Engineer: The target is bacterial small ribosomal subunit protein bS18, and the feature that stands out is a phenylalanine in the nanobody's third binding loop, pressed among two tyrosines and a histidine of the target. These are the two chains.
Target sequence: MRRKMMRRPRRIIRIKDCPYCKNLIEPDYKEVDNLKHYISERGKILPKSLSGICQKHQLRLTKSIKQARYLALLPFLVRPS
Starting nanobody: QVQLVESGGGLVQAGGSLRLSCAASGSISSSQLMGWYRQAPGKQRELVATITSGGSTNYADSVKGRFTISRDNAKNTVYLQMNSLKPEDTAVYYCRHYDPFYPGAPEYWGQGTQVTVSS

Modelled complex:
Amino acid sequence: MRRKMMRRPRRIIRIKDCPYCKNLIEPDYKEVDNLKHYISERGKILPKSLSGICQKHQLRLTKSIKQARYLALLPFLVRPS
Amino acid sequence: QVQLVESGGGLVQAGGSLRLSCAASGSISSSQLMGWYRQAPGKQRELVATITSGGSTNYADSVKGRFTISRDNAKNTVYLQMNSLKPEDTAVYYCRHYDPFYPGAPEYWGQGTQVTVSS
């Protein structure tokens, strides 16, 4: 009886749960405290799978964080001490 | 505590304009977002426009180019300028103050102001 297929439950990540989509907002390099929600303790940008942000806004968030790093508003990487 | 009071609603003919105000009383600190919502009879409440503490604005597609959100930080007031009004814009309009990035933060709603657009 090998015909019973194991179907993986499909995880549906709803794009409308993205805070930027849901609230009609965009990432802004000047709003550093909001950007920090999406940076790890060591300063790395969180992946989309952890952040729950849609692909479009993940790309824009990444650009905004890189702009903030360039202007010295956010770190590139937290150095171990 | 924060209280939000909307004003400026009323009856207007299609093609007309109205300006809504949302005055906040009480201390507004660290809040990140002010938004206008609307709810027409028999419909779900929908987001119309937002403005961030930094002044960035965004709009629902249905109102883009016709509505303008703005703020006056000295008066703790957010405005919605509504131009080229259509009958489908008829709704109760609410302002909301909240932090979309901190789910435990308090959110505030006004009581609503009626906008009626006649043909």
């Amino acid at each position: 009886m090998r015909r019973k297929m194991m179907r993986r439950p499909r995880r549906i990540i709803r794009i409308k749960d993205c805070p930027y989509c849901k609230n009609l907002i965009e990432p802004d390099y000047k709003e550093v405290d909001n950007l920090k929600h999406y940076i790890s303790e060591r300063g790395k940008i969180l992946p989309k799978s952890l952040s729950g942000i849609c692909q479009k806004h993940q790309l824009r968030l990444t650009k905004s964080i890189k702009q903030a790093r360039y202007l010295a508003l956010l770190p590139f990487l937290v150095r171990p001490s | 505590q924060v209280q939000l009071v909307e004003s400026g609603g009323g009856l207007v003919q299609a093609g007309g304009s109205l300006r809504l105000s949302c005055a906040a009383s009480g201390s507004i600190s660290s809040s990140q977002l002010m938004g206008w919502y609307r709810q027409a009879p028999g419909k779900q409440r929908e987001l119309v426009a937002t403005i961030t503490s930094g002044g960035s604005t965004n709009y629902a597609d249905s109102v883009k180019g016709r509505f303008t959100i703005s703020r006056d930080n000295a008066k703790n007031t957010v405005y919605l300028q509504m131009n080229s009004l259509k009958p489908e814009d008829t709704a109760v309009y609410y302002c909301r103050h909240y932090d979309p990035f901190y789910p435990g933060a308090p959110e505030y709603w006004g009581q609503g102001t009626q906008v009626t657009v006649s043909s």
What holds this interface together?

Analyst: That phenylalanine is the binder's F101, in CDR3. It packs on the target's Y20, I25, N34, H37 and Y38. Beside it, the binder's Y98 hydrogen-bonds to and packs on the target's N23, which P100 also covers. L33 in CDR1 and L47 in the framework add nonpolar contact around N23, L24 and I25. CDR2 lies over the target's loop: T50 and N58 hydrogen-bond to the backbone of L24, S56 to D28, and T52 to E31, while G54 reaches E31 through its own backbone. The structures are computational models, and every gain, loss or lack of change reported here is a computational prediction, not a measurement.

Engineer: Take S56->N/Y98->D first. What happens?

Analyst: The design ranks lower, so the starting sequence remains the working design. S56 hydrogen-bonds to the target's D28, and Y98 both packs on and hydrogen-bonds to N23. The model places neither replacement reliably. Perhaps aspartate suffers at 98 because it has no aromatic ring to lay against N23, but the two edits cannot be separated.

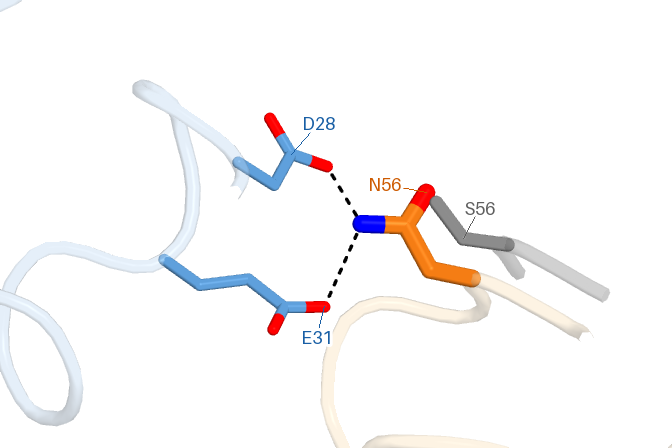
S56->N in the binder, near the target's D28 and E31, with the old side chain gray, the new one orange and the target's residues blue. Here and below, any dashes link polar atoms that lie close in one sampled model; the text follows the consensus of the predictions, so the two can differ.

Engineer: And S56->Y/Y98->L, at the same two positions?

Analyst: This pair is also predicted to weaken binding, and it is not kept. The starting contacts are the same, to D28 from S56 and to N23 from Y98, and again the new side chains have no dependable placement. Leucine is nonpolar and cannot replace tyrosine's hydrogen bond to N23, which may contribute. The effect of tyrosine at 56 stays unresolved.

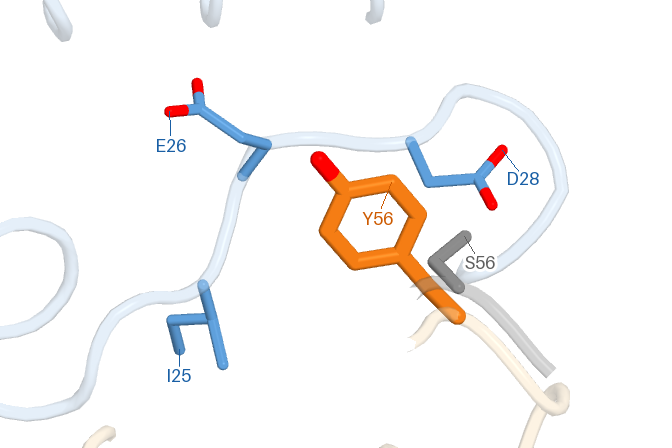
S56->Y in the binder, with the target's I25, E26 and D28.

Engineer: Now G54->Q/D99->N, one edit in CDR2 and one in CDR3.

Analyst: The modelled interaction gets stronger, and both edits enter the working design. G54 offers only a backbone hydrogen bond to the target's E31. Q54 keeps that bond and packs on E31 as well, plausibly because glutamine supplies a side chain where glycine has none. Position 99 has no steady target contact before or after, so its share is unknown.

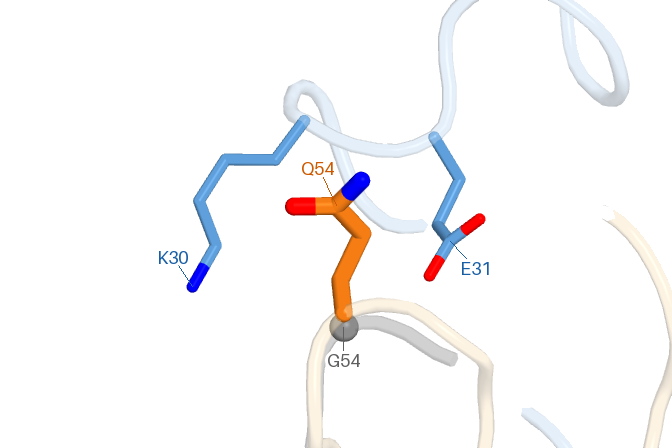
G54->Q in the binder, with the target's K30 and E31.

Engineer: On that background, what does L33->I/P100->G do?

Analyst: It ranks lower and is set aside. I33 packs on the target's N23 and I25, where L33 currently touches I25 alone, so position 33 keeps its nonpolar contact. G100, however, loses the packing of P100 on N23, as expected of a residue without a side chain. Other contacts shift too: S31 gains D33 and H37, and T50 swaps the backbone of L24 for that of N23, while Y98 loses its hydrogen bond to N23 and Q54 its backbone bond to E31. The net loss cannot be pinned on one edit.

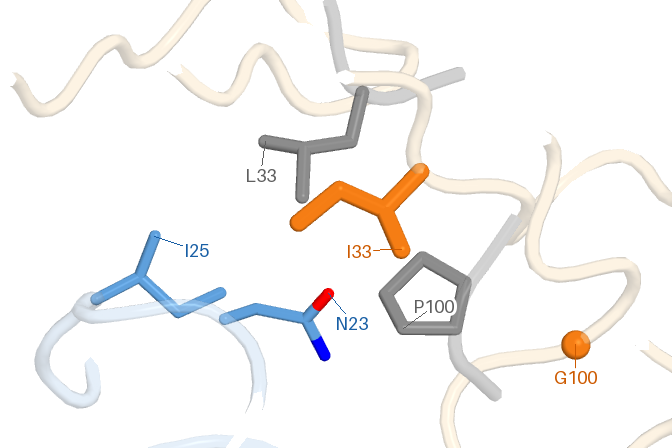
L33->I and P100->G in the binder, with the target's N23 and I25.

Engineer: Back to CDR2, with T52->S/N58->I.

Analyst: Expected to hurt, so the working design is unchanged. T52 hydrogen-bonds to the target's E31, and N58 packs on L24 and hydrogen-bonds to its backbone. Neither new residue is placed clearly. Isoleucine's side chain cannot form the hydrogen bond that asparagine makes, a possible cost, whereas serine keeps a hydroxyl like threonine's.

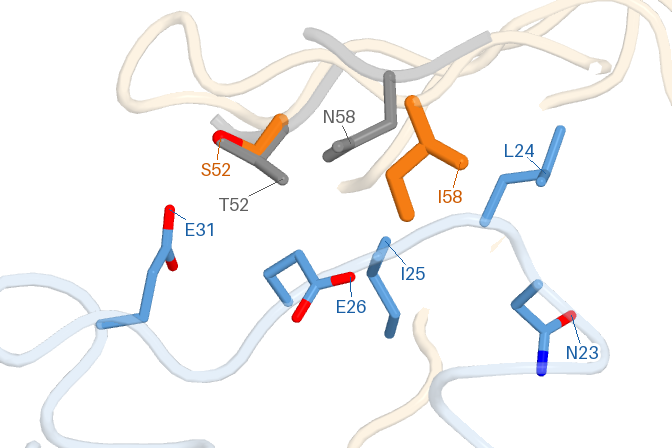
T52->S and N58->I in the binder, laid onto the earlier design's pose, with the target's N23, L24, I25, E26 and E31.

Engineer: What if T52->S is tried again, this time with N58 left alone and Y59->W added?

Analyst: The prediction hardly moves, and the pair is not adopted. S52 retains the hydrogen bond to the target's E31, consistent with its hydroxyl. At 59, tyrosine and tryptophan alike only skirt L24. Q54 loses its backbone bond to E31, with no visible penalty overall. Serine at 52 therefore looks tolerable, at least in this company.

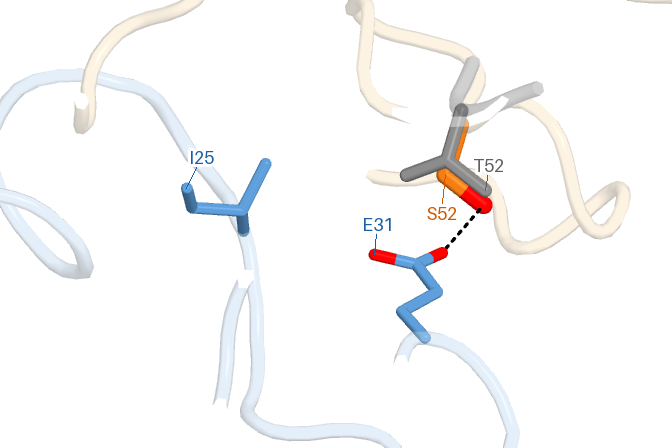
T52->S in the binder, with the target's I25 and E31.

Engineer: What about two positive charges near that glutamate, T52->K/Q54->K?

Analyst: The modelled interaction gets weaker, and the working design stands. T52 hydrogen-bonds to the target's E31, and Q54 packs on it while bonding through its backbone. Lysine could in principle attract glutamate, yet the model settles on no trustworthy position for either one. The contacts leave this result unexplained.

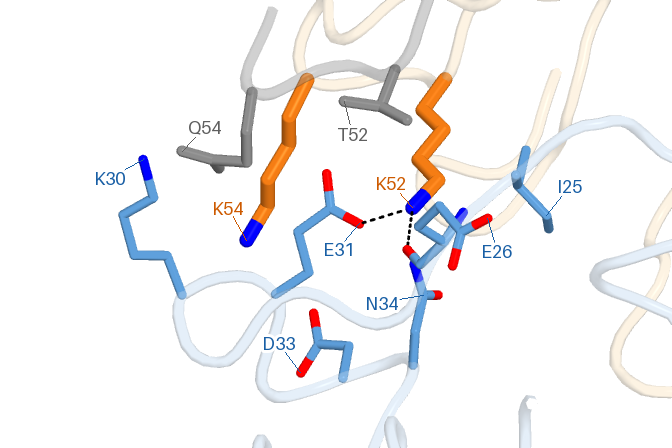
T52->K and Q54->K in the binder, with the target's I25, E26, K30, E31, D33 and N34.

Engineer: Try T50->S/P100->T.

Analyst: This design ranks lower and goes no further. T50 hydrogen-bonds to the backbone of the target's L24, and P100 packs on N23. Both replacements are small and polar, but their placement is too uncertain to say which contacts survive. Serine still has a hydroxyl, so the loss of proline's nonpolar surface over N23 is one possible reason.

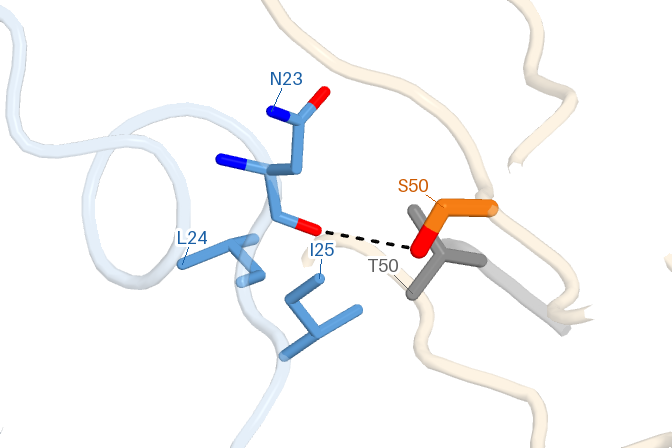
T50->S in the binder, with the target's N23, L24 and I25.

Engineer: Then N58->Y/P100->S?

Analyst: It is predicted to weaken binding, and nothing carries over. N58 packs on the target's L24 and bonds to its backbone; P100 covers N23. Tyrosine is much bulkier than asparagine and may fit poorly beside L24, but the model gives no firm position for it or for S100.

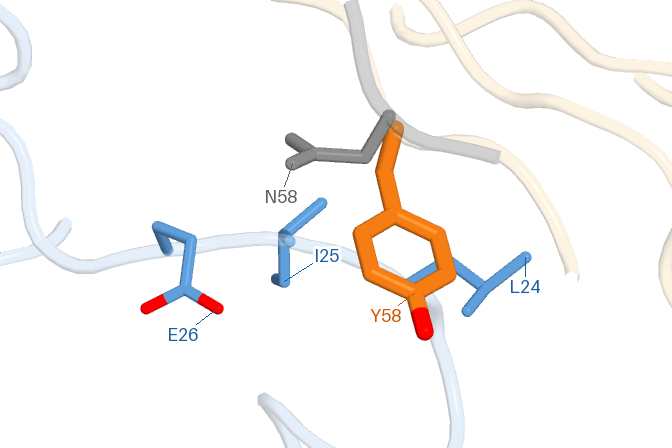
N58->Y in the binder, laid onto the earlier design's pose, with the target's L24, I25 and E26.

Engineer: Consider T52->L/Y102->L, both made nonpolar.

Analyst: It ranks about level with the working design, which is retained. L52 gives up the hydrogen bond to the target's E31 but packs on I25 and E31, so nonpolar contact may offset the lost polar one. At 102, leucine packs on H37 just as tyrosine does. N58 loses its bond to the backbone of L24, again without a clear net effect.

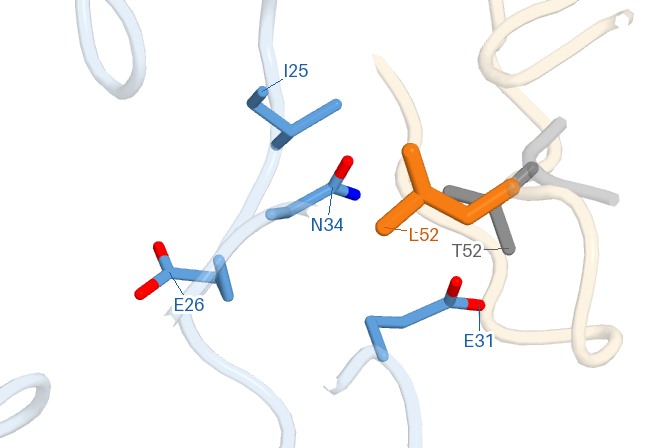
T52->L in the binder, with the target's I25, E26, E31 and N34.

Engineer: In CDR3, how does Y98->L/P100->K fare?

Analyst: Far worse, by prediction, and the working design stays put. Y98 and P100 both sit on the target's N23, and Y98 hydrogen-bonds to it. This design changes both at once, and the new side chains cannot be located with confidence. Losing tyrosine's polar, aromatic contact is a reasonable suspect, though lysine's long charged chain may matter too.

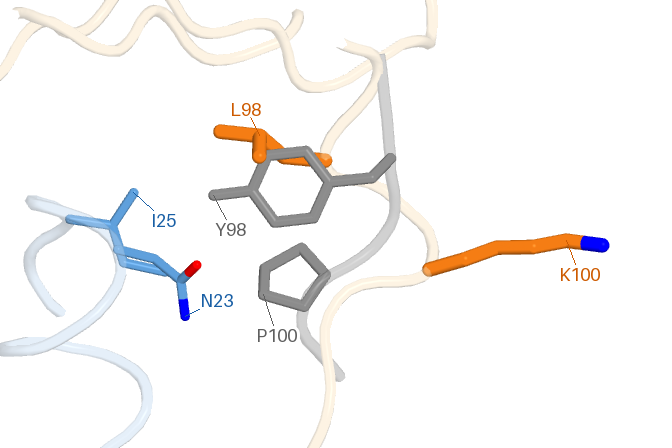
Y98->L and P100->K in the binder, laid onto the earlier design's pose, with the target's N23 and I25.

Engineer: Now the distinctive phenylalanine itself: F101->H/Y102->D.

Analyst: The design ranks higher, and both edits join the working design. F101 packs on the target's P19, Y20, I25, N34, H37 and Y38. H101 gives up P19 and I25 but still packs on the other four, adding a hydrogen bond to Y38 and a backbone bond to H37. Histidine is both aromatic and polar, which may suit this mixed surface. D102 still packs on H37. P100 gains I25 and Q54 loses its backbone bond to E31. The pair shares the credit.

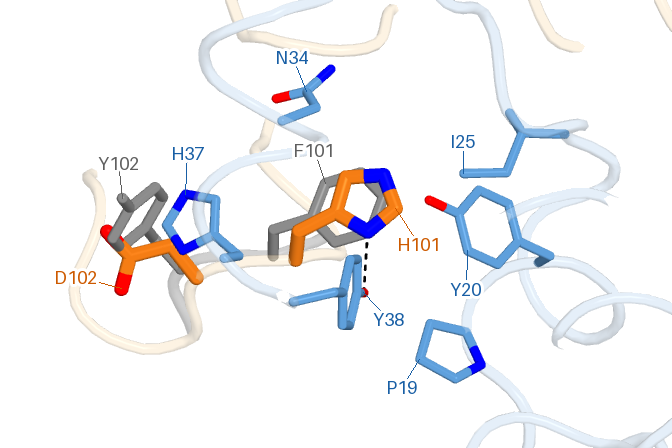
F101->H and Y102->D in the binder, with the target's P19, Y20, I25, N34, H37 and Y38.

Engineer: With histidine in place, what of S31->Y/P100->G?

Analyst: It is expected to hurt badly, and it is dropped. S31 lies close to the target's D33 and N34 without firm contact, while P100 now packs on N23 and I25. Glycine has no side chain to cover those two residues, a likely cost. Tyrosine at 31 is not placed well enough to judge.

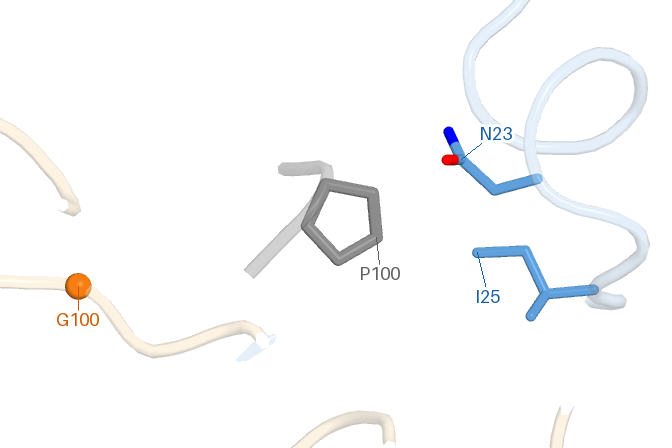
P100->G in the binder, laid onto the earlier design's pose, with the target's N23 and I25.

Engineer: And T52->R/N58->D?

Analyst: The modelled interaction gets weaker, so neither edit is kept, although R52 looks busy: it forms a salt bridge with the target's E31, hydrogen-bonds to the backbone of E26 and packs on I25. D58 still packs on L24 but loses the bond to its backbone, as does T50. Q54 loses K30, and P100 loses I25. Those losses may outweigh arginine's gains.

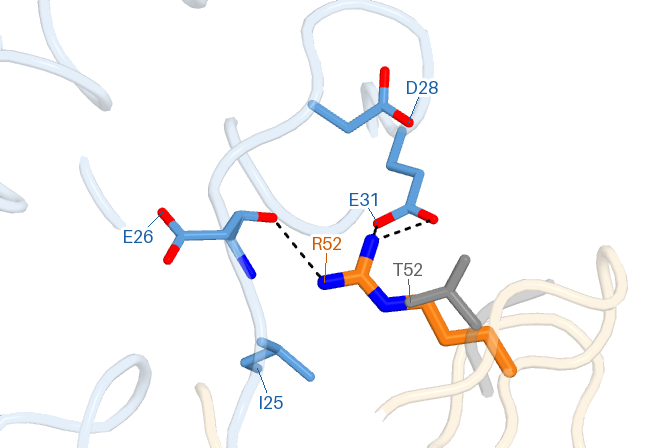
T52->R in the binder, with the target's I25, E26, D28 and E31.

Engineer: What does N58->L/H101->P do?

Analyst: It ranks far lower, and the working design is untouched. H101 packs on the target's Y20, N34, H37 and Y38 and hydrogen-bonds to Y38; N58 holds L24. Proline has neither an aromatic ring nor a polar side chain, so it is poorly equipped to replace histidine. Leucine at 58 may add to the damage, but neither residue has a dependable modelled position.

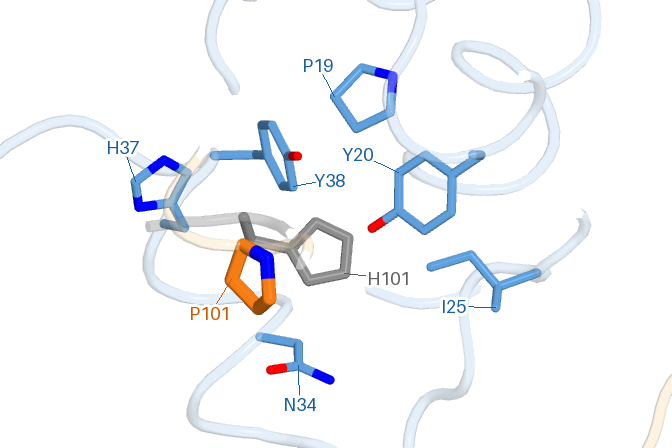
H101->P in the binder, with the target's P19, Y20, I25, N34, H37 and Y38.

Engineer: Next, N58->G/E107->D.

Analyst: Predicted to strengthen binding; the working design takes on both edits. G58 only grazes the target's L24, giving up asparagine's packing and hydrogen bond. Meanwhile L33 gains packing on N23, and T50 now bonds to the backbone of N23 as well as L24, while P100 loses I25. Glycine's small size may let neighbouring residues settle better. Position 107 has no steady target contact in either form, so its contribution is unclear.

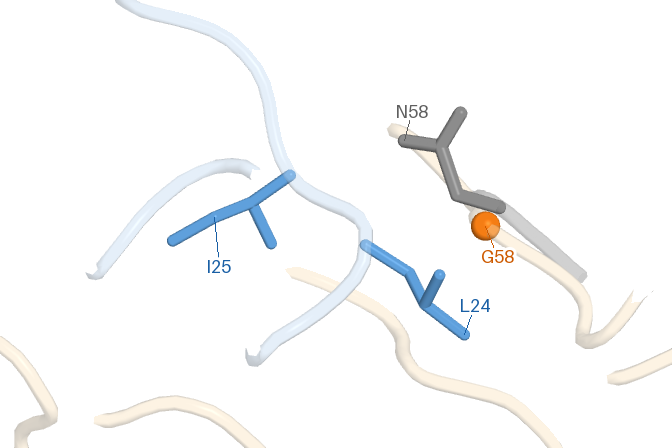
N58->G in the binder, with the target's L24 and I25.

Engineer: What does T50->Y/P100->S do on that background?

Analyst: It ranks far lower and is left out. T50 bonds to the backbone of the target's N23 and L24, and P100 packs on N23. Tyrosine is far larger than threonine and may not fit there. With both new residues poorly resolved, the blame cannot be divided.

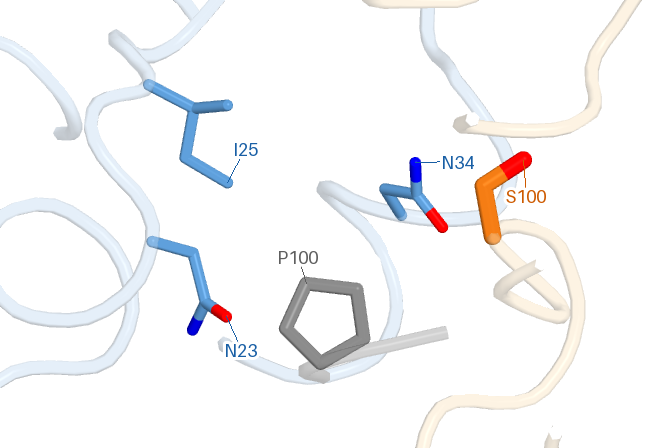
P100->S in the binder, laid onto the earlier design's pose, with the target's N23, I25 and N34.

Engineer: How about S31->K/T52->A?

Analyst: The prediction is weaker binding, and the working design holds. K31 packs on the target's D33 and forms a salt bridge with it, replacing S31's backbone bond to N34. A52 merely nears E31, where T52 hydrogen-bonds. Alanine can neither make that bond nor offer much surface for packing, which may outweigh the new salt bridge.

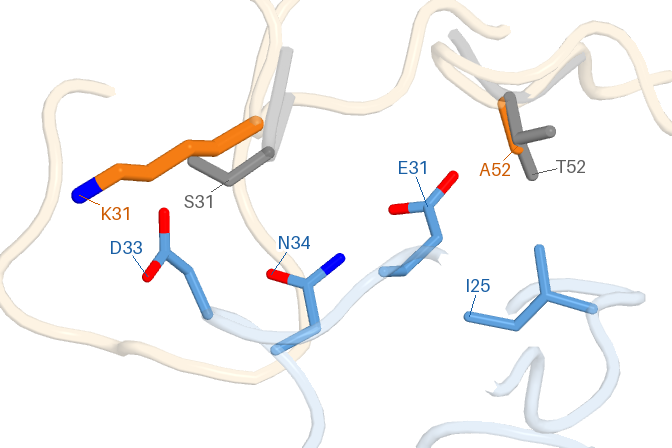
S31->K and T52->A in the binder, with the target's I25, E31, D33 and N34.

Engineer: And L33->F/T52->N?

Analyst: This one ranks lower too, and is not carried forward. F33 packs on the target's I25 but loses N23, which L33 also covers. N52 gains, bonding to D28 and E31 and packing on E31, and P100 regains I25. The lost contact with N23 may matter, but the contacts alone do not settle it.

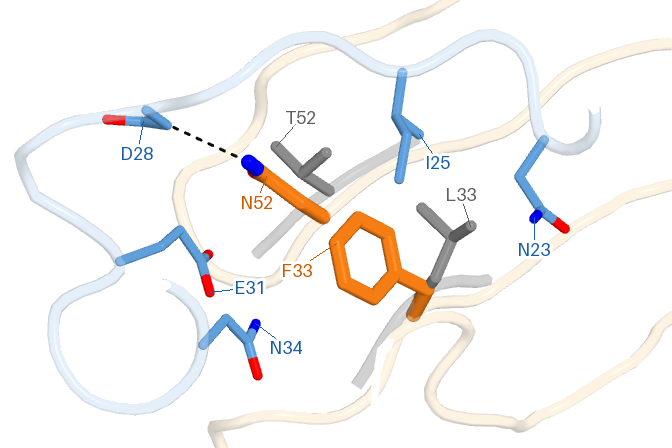
L33->F and T52->N in the binder, with the target's N23, I25, D28, E31 and N34.

Engineer: So which design is the overall best?

Analyst: The working design that carries G54->Q/D99->N, F101->H/Y102->D and N58->G/E107->D. It is predicted to rank far above the start, though its modelled interface deserves only moderate confidence.
Best design: QVQLVESGGGLVQAGGSLRLSCAASGSISSSQLMGWYRQAPGKQRELVATITSQGSTGYADSVKGRFTISRDNAKNTVYLQMNSLKPEDTAVYYCRHYNPHDPGAPDYWGQGTQVTVSS

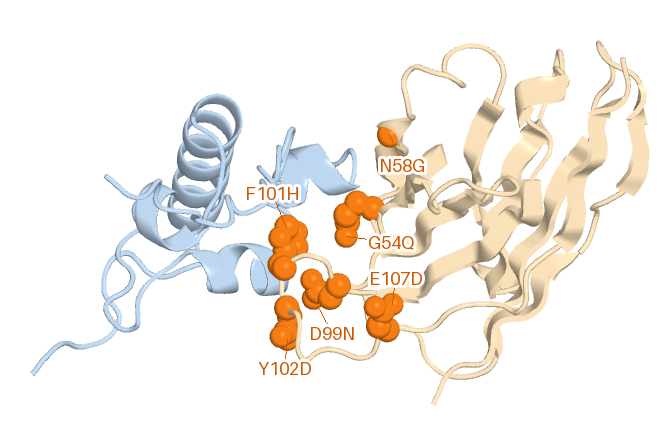
The whole final complex, with the target pale blue, the binder pale orange and the side chains that differ from the start as orange spheres.

Engineer: What does this target want from a binder?

Analyst: The predictions favor a CDR3 that covers the target's helices. At 101, they favor an aromatic residue that can also hydrogen-bond, set among Y20, N34, H37 and Y38; histidine does this, and proline appears in a much poorer design. Keep tyrosine at 98 for N23, since aspartate and leucine appear only in weaker designs. Keep proline at 100: glycine, serine, threonine and lysine all come with losses, though always beside another edit.

Around the target's N23, L24 and I25, they favor leucine at 33 and 47, though 47 is never varied, and threonine at 50, whose side chain reaches the backbone of N23 and L24. At 58, glycine does best, while isoleucine, leucine, tyrosine and aspartate all sit in lower-ranked designs.

Near E31, a modest side chain at 52 suffices: threonine is kept, and serine or leucine costs little in the pairs where N58 stays. Glutamine at 54 adds contact with K30 and E31. Avoid assuming that extra charge helps: lysine or arginine at 52, and lysine at 31, all appear in weaker designs, even where salt bridges form. Because edits come in pairs, these remain leanings, not isolated effects.